# Fitting an antibody to a HicA toxin

How does an antibody grip a surface crowded with charged and polar side chains? Such groups are comfortable in water, and burying them is costly unless they find new partners. This site mixes arginines, histidines and aspartates with a few hydrophobic residues, spread over helices, strands and loops. It belongs to a HicA family toxin from a type II toxin-antitoxin system of Micrococcales.

The target: MKEAKRGEVEKFLREQGYSVASDKGDHTKWSKPGARSIPLPRHNRISPGVLRSIEKVIGHLPEEWK

The starting antibody Fv: VH: QVQLVQSGAEVKKPGSSVKVSCKASGGTFDMISISWVRQAPGQGLEWMGWIVTNGIFKNYAQKFQGRVIITADESSNTAYMELNSLKSEDTAVYYCAKITYFSDSGSSYSGGSAADIWGQGTMVTVSS VL: DIVLTQTPLSLPVSLGDQASISCRSSQSLLDDDGNNYLHWYLQKPGQSPKLLIYKASNRASGVPDRFSGSGSGTDFTLKISRVEAEDLGVYFCSQILNPDYQTFGAGTKLELK

Backbone model:
């Protein structure tokens, strides 16, 4: 698992039907009806650990992050 | 004013497990990030893992992988750290700390995060 | 793993002295946003660590201006311009280049001569 740029992760979340529900505090909260919310840390790079947690929620990730 | 309150001190036998709680209060936020750090007597700080209180987003230090279980209860803003197969070298004060984002002026993403609020610590003593 | 090396491990001082503590990282802590994700903590005897400096040079709320942080990339310094009794304790540097992963330096004990 490689780290990813925040903009690429946000693009992926939009493609999966997520939208920003809250952009306050320590995370950007991404939400989709019927799914668990994704608390994206406020950082320009997204660690492999956070990407693995996103995969647990969504069920897949783009191949280029693996 | 966020405060972190941890469960009380524990005395454990080798081979047993301990579960330490860390309750966040005094804020109105939905989810927070909690880091777990321990300190053996007279020693430095050792990172154990991290969790968002939604219970799903977590990461463990490689040293503790397989022995540590970090969980959270989102409804109560409480994180838990369970350490299994205790040994005498696990005698330490266990801390939780909130990872807080410090923004730069003018941008939501040009800041960084630091552990700025720490629990009071939980002494875990492992002895026969 | 990002290893942080602190020097010195023990720093004996007289009250009123200037003190200087070094932290060296095995990897650059300077991110694309221009920030250095290196933080300084003070732990007094019997207390939890307290944040002093975040992102290399920013004082946390309530921290006196006699504390200053500097450095970039791999080399960082904490300075205390005039040591006071309440400054005694152990100083740690820490990195959080990513929020889900921390490491700490071994600590520097600031103590009276």
């Amino acid at each position: 698992m490689k780290e990813a740029k925040r903009g690429e992760v946000e693009k992926f979340l939009r493609e999966q039907g997520y939208s920003v529900a809250s952009d306050k505090g320590d995370h950007t909260k991404w939400s989709k009806p019927g799914a668990r919310s994704i608390p994206l840390p406020r950082h320009n790079r997204i660690s492999p650990g956070v990407l693995r947690s996103i995969e647990k929620v969504i069920g897949h990730l783009p191949e280029e992050w693996k | 004013q966020v405060q972190l309150v941890q469960s009380g001190a524990e005395v454990k036998k080798p081979g047993s497990s301990v579960k330490v709680s860390c309750k966040a209060s005094g804020g109105t936020f939905d989810m927070i990030s909690i880091s777990w750090v321990r300190q053996a007597p007279g020693q430095g700080l050792e990172w154990m893992g991290w969790i968002v209180t939604n219970g799903i987003f977590k990461n463990y230090a490689q040293k503790f992988q397989g022995r540590v279980i970090i969980t959270a209860d989102e409804s109560s803003n409480t994180a838990y750290m369970e350490l299994n197969s205790l040994k005498s070298e696990d005698t330490a004060v266990y801390y939780c700390a909130k990872i807080t984002y410090f923004s730069d002026s003018g941008s939501s993403y040009s800041g960084g995060s630091a552990a700025d609020i720490w629990g009071q610590g939980t002494m875990v003593t492992v002895s026969s | 793993d990002i290893v942080l090396t602190q020097t010195p491990l023990s720093l004996p001082v007289s009250l009123g002295d200037q003190a200087s503590i070094s932290c060296r990282s095995s990897q650059s802590l300077l991110d694309d946003d221009g920030n250095n994700y290196l933080h300084w903590y003070l732990q007094k005897p019997g207390q939890s660590p307290k944040l002093l400096i975040y992102k290399a040079s920013n004082r946390a709320s309530g921290v006196p201006d006699r504390f200053s942080g500097s450095g970039s990339g791999t080399d960082f310094t904490l300075k205390i311009s005039r040591v006071e009794a309440e400054d005694l304790g152990v100083y740690f540097c820490s990195q959080i280049l990513n929020p889900d992963y921390q490491t700490f330096g071994a600590g520097t004990k600031l103590e009276l001569k």

All structures and outcomes here are computed predictions, and none comes from an experiment. Antibody residues are marked heavy or light and numbered sequentially along each chain. Each variant is built on, and compared with, the working design, meaning the best so far.

## Heavy Phe29Trp

Is the target predicted to be bound less tightly after heavy Phe29Trp?

Result: No, more tightly. Neither ring in this CDR-H1 position touches the target steadily, so the contacts leave the gain unexplained. The mutation joins the working design.

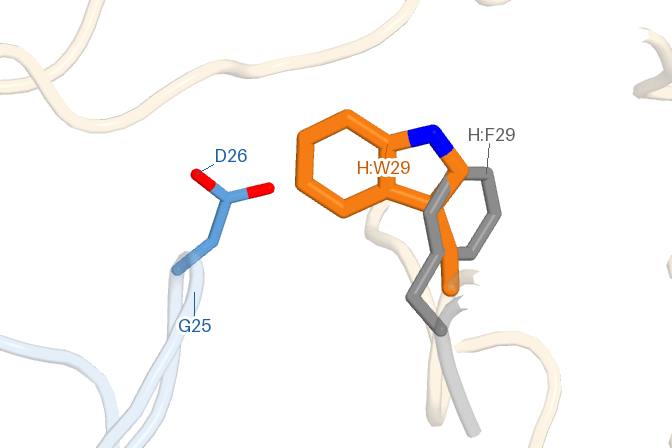
Heavy Phe29Trp with target Gly25 and Asp26; close-ups show the old side chain gray, the new one orange and the target blue. Only one of the repeated predictions is pictured each time, with dashes for its possible hydrogen bonds; some don't hold up in repeat predictions, and the text doesn't count them.

## Light Tyr37Asn

Would light Tyr37Asn hurt how this antibody sticks to the target?

Result: No, it is predicted to help greatly. The CDR-L1 tyrosine rests against target His43, while asparagine makes no lasting contact. CDR-H3 takes over: heavy Tyr101 packs against His43, and the backbones of heavy Gly111 and Tyr109 hydrogen-bond to target His43 and Asn44, respectively.

Hydrogen bonds from light Leu97 to target His43 and heavy Asn59 to target Arg52 disappear, but removing the ring seems to give CDR-H3 room to settle. The mutation is kept.

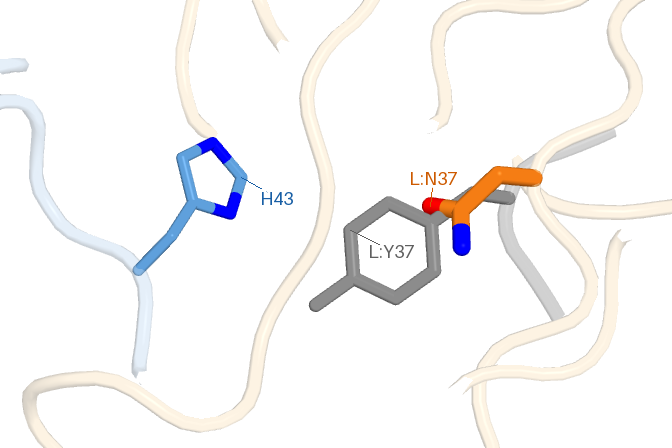
Light Tyr37Asn with target His43.

## Heavy Ser113Ala

Does predicted binding survive heavy Ser113Ala intact?

Result: No, it weakens sharply. Alanine lacks the hydroxyl that bonds to target His43, and the new backbone bonds from heavy Tyr109 and Gly111 go too. Other contacts form, but the serine appears to anchor this stretch of CDR-H3.

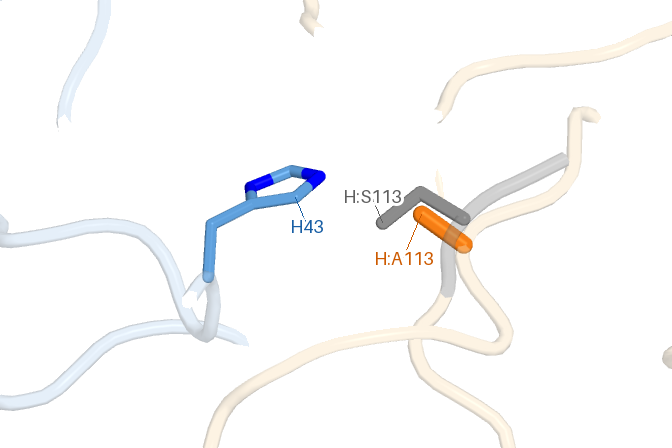
Heavy Ser113Ala with target His43.

## Heavy Ile32Leu, Phe57Tyr and Ser108Phe

Is a looser grip expected after heavy Ile32Leu, Phe57Tyr and Ser108Phe?

Result: Yes, much looser, and the complex cannot be modelled reliably. In the working design, heavy Ile32 and Ser108 only graze the target, whereas Phe57 in CDR-H2 covers target Ile38, Pro39, Val50, Ser53 and Ile54. A hydroxyl may suit that largely hydrophobic patch poorly, though no mutation can be singled out.

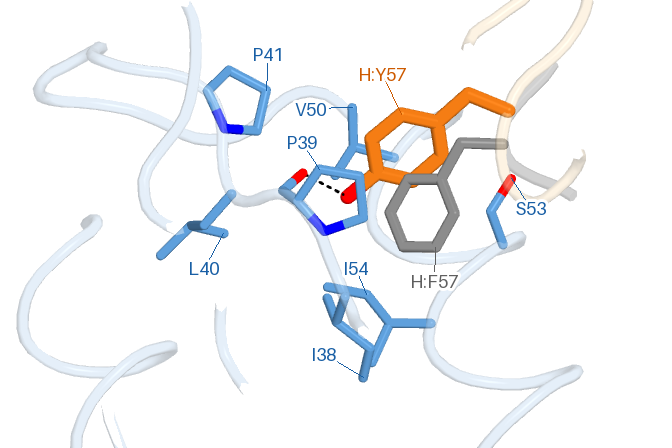
Heavy Phe57Tyr with target Ile38 through Pro41, Val50, Ser53 and Ile54.

## Heavy Gly112Leu

Would heavy Gly112Leu harm binding?

Result: Yes, it is predicted to hurt badly. Both residues merely brush target His43, and contacts elsewhere are traded without clearly explaining the loss. CDR-H3 may need glycine's small size or backbone freedom here.

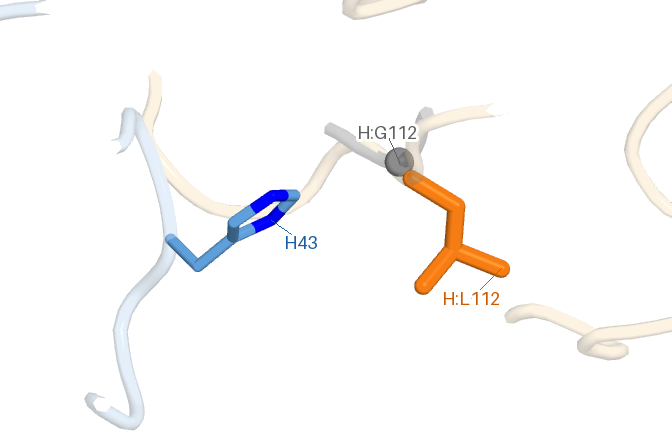
Heavy Gly112Leu with target His43.

## Heavy Ile56Trp

Does modelled binding hold up after heavy Ile56Trp?

Result: Yes, it is about the same. The larger CDR-H2 side chain keeps contact with target Arg36 and reaches Val57, but heavy Asn54 loses its backbone hydrogen bond to Arg36. The changes may cancel, and the working design stays as it is.

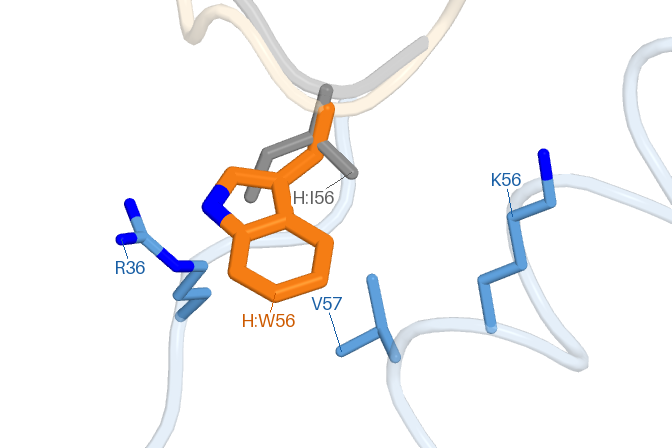
Heavy Ile56Trp with target Arg36, Lys56 and Val57.

## Heavy Met31Phe, heavy Ile56Val and light Pro99Ile

Should the target be held less tightly after heavy Met31Phe, heavy Ile56Val and light Pro99Ile?

Result: No, the prediction is tighter binding. Heavy Phe31 retains methionine's contacts with target Lys29 and Pro39, and packs against His27 in place of a backbone hydrogen bond. Heavy Val56 touches target Val57 as well as Arg36. Light Ile99 keeps target Pro41 but releases His43, while its CDR-L3 neighbors Leu97 and Asn98 gain hydrogen bonds to target Arg45.

A flat ring plausibly suits the target's strands, but the credit cannot be divided. All three mutations carry forward.

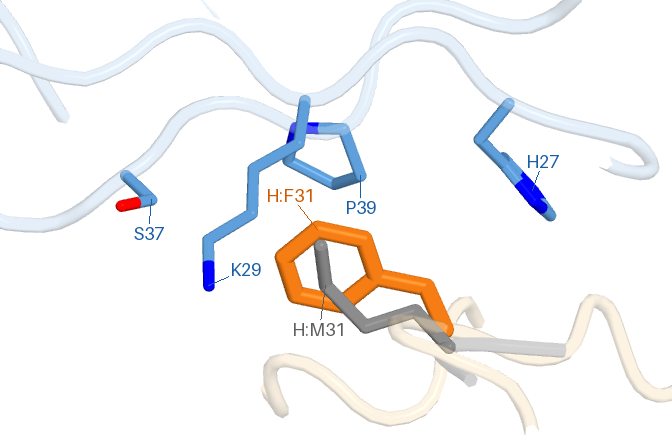
Heavy Met31Phe with target His27, Lys29, Ser37 and Pro39.

## Heavy Ile99Met, Ser108Val and Ser113Asn

Would heavy Ile99Met, Ser108Val and Ser113Asn together hurt binding?

Result: Yes, they are predicted to. Heavy positions 99 and 108 remain marginal contacts, while Asn113 loses serine's bond to target His43. That echoes the alanine variant and is a likely contributor, although the other mutations may matter.

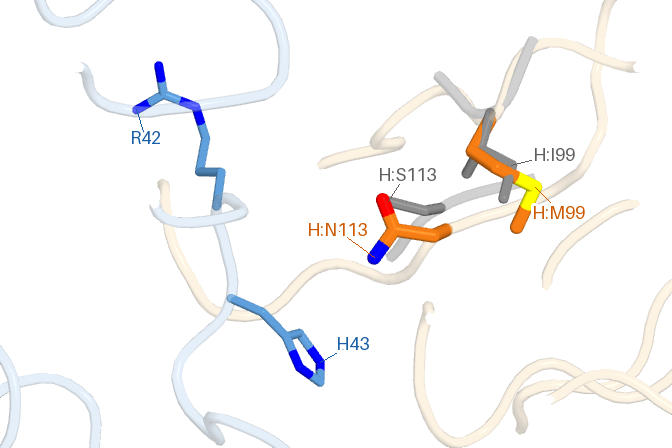
Heavy Ser113Asn and Ile99Met with target Arg42 and His43.

## Heavy Phe57Gln, heavy Ser108Pro and light Asp33Leu

Does computed binding withstand heavy Phe57Gln, heavy Ser108Pro and light Asp33Leu?

Result: No, it falls steeply. Heavy Gln57 hydrogen-bonds to target Ser53 and the Pro39 backbone, but abandons Ile38 and Ile54. Light Leu33 loses aspartate's bond to target Asn44, and heavy Pro108 still only skims target Arg42. Polar bonds may be a poor substitute for hydrophobic burial, though the blame could be shared.

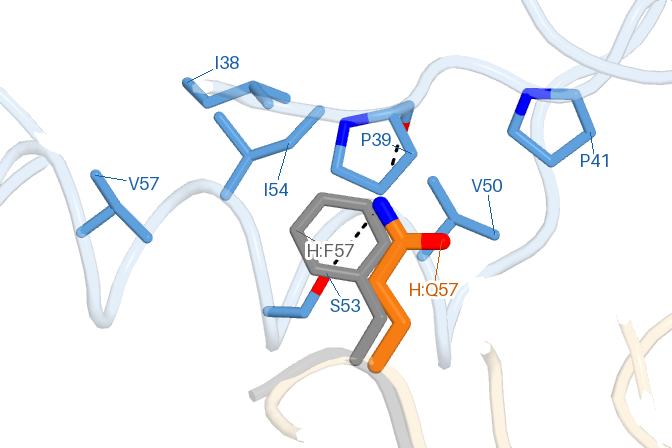
Heavy Phe57Gln with target residues including Ile38, Pro39, Val50, Ser53 and Ile54.

## Heavy Asn59Asp

Is binding predicted to be less tight after heavy Asn59Asp?

Result: Yes, less tight. A glancing CDR-H2 contact with target Arg52 becomes a salt bridge, while heavy Val56 loses target Val57. The ion pair may not repay the cost of pulling both charges from water.

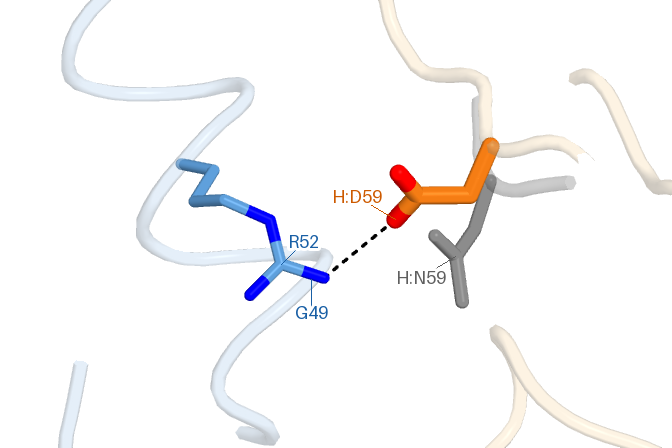
Heavy Asn59Asp with target Gly49 and Arg52.

## Heavy Ile99Asp

Would heavy Ile99Asp make the antibody stick less well?

Result: Yes, far less well in the prediction. The CDR-H3 isoleucine only grazes target Asp26, and aspartate makes no stable contact. The antibody shifts, costing CDR-H1 contacts with target Ser22, His27 and Lys29. Repulsion from Asp26 or lost support for the loop could be responsible.

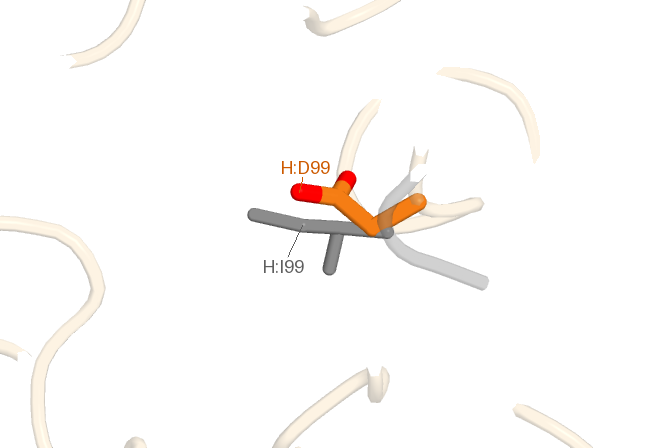
Heavy Ile99Asp, with no target residue close enough to draw.

## Heavy Asp30Glu, Ile99Phe and Thr100Ser

Does predicted binding come through heavy Asp30Glu, Ile99Phe and Thr100Ser intact?

Result: No, it weakens greatly. Heavy Glu30 gains a salt bridge to target Lys29 but loses the hydrogen bond to Ser22. The other two positions still barely reach target Asp26, and CDR-H2 loses packing against target His27, Pro39 and Val57. The cause is not isolated.

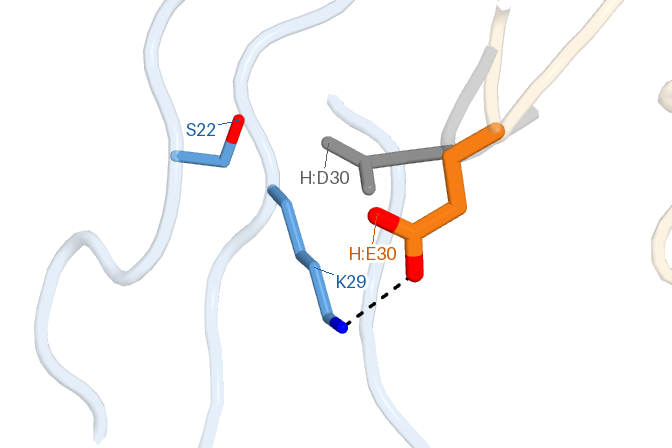
Heavy Asp30Glu with target Ser22 and Lys29.

## Light Asp33Phe

Is the target expected to be held more loosely after light Asp33Phe?

Result: Yes, more loosely. Phenylalanine still lies against target Asn44 but cannot replace aspartate's hydrogen bond. As the leucine variant also suggests, this CDR-L1 position seems to need a polar partner for the amide.

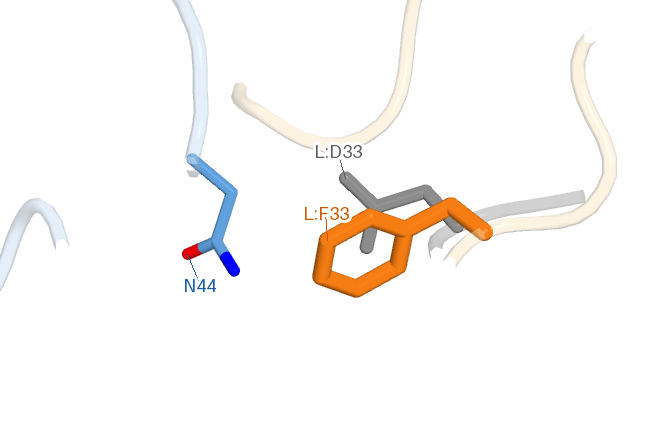
Light Asp33Phe with target Asn44.

## Heavy Asp30Gln, Phe31Ser and Phe57Gln

Would heavy Asp30Gln, Phe31Ser and Phe57Gln damage binding?

Result: Yes, severely by prediction, with no trustworthy bound structure emerging. The variant removes both rings that flank target Pro39, plus the aspartate bonded to target Ser22. Lost packing is a plausible cause, but the new contacts are unknown.

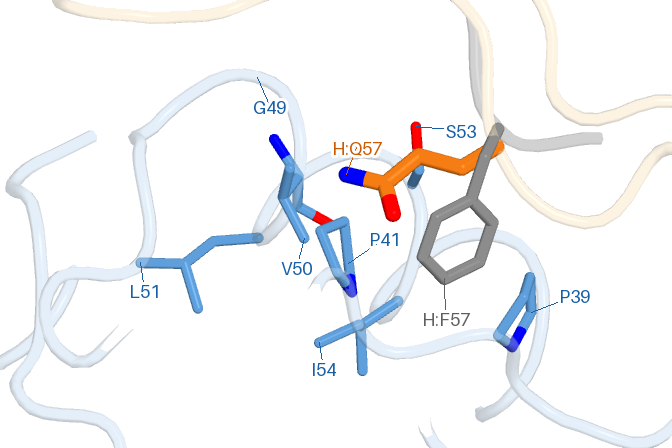
Heavy Phe57Gln, with the variant laid onto the earlier design's pose, near target residues including Pro39, Val50, Ser53 and Ile54.

## Heavy Ser108Arg

Is modelled binding preserved after heavy Ser108Arg?

Result: Yes, essentially unchanged. Serine hardly meets target Arg42. Arginine forms a salt bridge with target Asp23 but brings its positive charge close to Arg42, so attraction and repulsion may offset each other. The mutation is not kept.

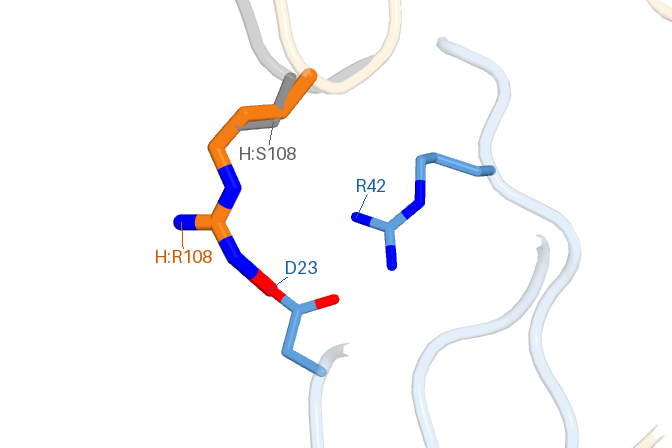
Heavy Ser108Arg with target Asp23 and Arg42.

## Heavy Ser108Tyr, heavy Tyr109Asp and light Asn98Ser

Does predicted affinity drop after heavy Ser108Tyr, heavy Tyr109Asp and light Asn98Ser?

Result: Yes, by a lot. Heavy Tyr109 packs against target Arg6, Arg42, His43 and Asn44 and hydrogen-bonds to Asp23, whereas aspartate only brushes Asn44. Light Ser98 also loses the bond to target Arg45. Heavy Tyr108 picks up target Arg6 and Arg42, apparently too little to offset the combined losses.

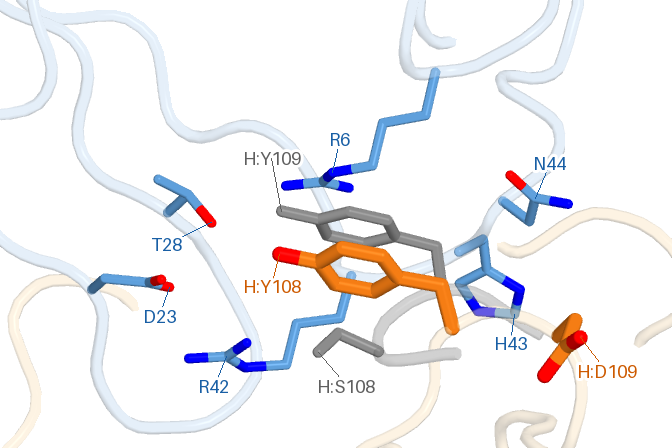
Heavy Tyr109Asp and Ser108Tyr, with the old binder laid onto the new pose, near target Arg6, Asp23, Thr28, Arg42, His43 and Asn44.

## Heavy Ser33Tyr

Would heavy Ser33Tyr hurt the antibody's hold?

Result: Yes, the predicted harm is large. Tyrosine trades the CDR-H1 serine's hydrogen bond to target His27 for one to the Pro39 backbone, and touches Pro41. Heavy Val52 loses target His27 and heavy Tyr109 loses target His43, suggesting that the bulk displaces the interface.

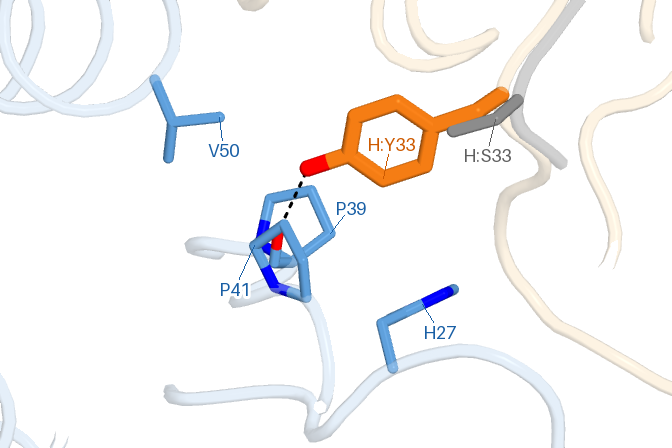
Heavy Ser33Tyr with target His27, Pro39, Pro41 and Val50.

## What this target wants

The best design carries heavy Phe29Trp, Met31Phe and Ile56Val with light Tyr37Asn and Pro99Ile. It is predicted to bind far better than the start, through a confidently modelled interface.

Its sequence: VH: QVQLVQSGAEVKKPGSSVKVSCKASGGTWDFISISWVRQAPGQGLEWMGWIVTNGVFKNYAQKFQGRVIITADESSNTAYMELNSLKSEDTAVYYCAKITYFSDSGSSYSGGSAADIWGQGTMVTVSS VL: DIVLTQTPLSLPVSLGDQASISCRSSQSLLDDDGNNNLHWYLQKPGQSPKLLIYKASNRASGVPDRFSGSGSGTDFTLKISRVEAEDLGVYFCSQILNIDYQTFGAGTKLELK

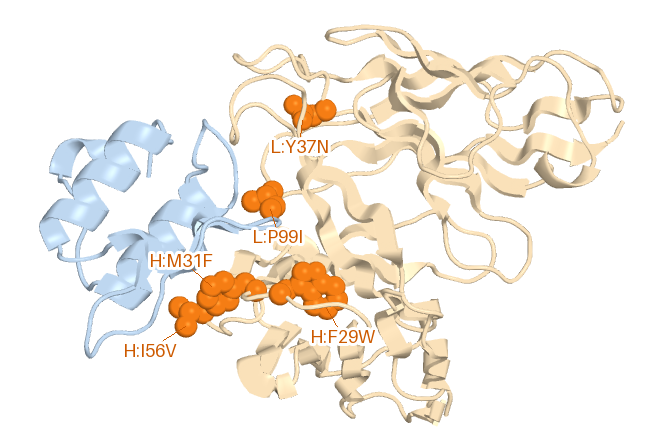
The final complex, with the target pale blue, the antibody pale orange and side chains that differ from the start as orange spheres.

The predictions favor aromatic rings at heavy 31 against target His27, Lys29 and Pro39, at heavy 57 over the Ile38, Val50 and Ile54 patch, and at heavy 109 along Arg42 to Asn44. That evidence comes from combined mutations. Tryptophan is preferred at heavy 29, for no visible reason.

Single mutations support small hydrogen-bonding side chains: heavy Ser33 for target His27, heavy Ser113 for target His43, and light Asp33 for target Asn44. Space around target His43 also seems valuable, with asparagine at light 37 and glycine at heavy 112. Heavy Lys98 pairs with target Asp26 in both the starting and final designs, though it is never varied.

Heavy 56 and 108 tolerate some change. The predictions argue against bulk at heavy 33 or 112, aspartate at heavy 59 or 99, and assuming that an extra salt bridge will tighten binding.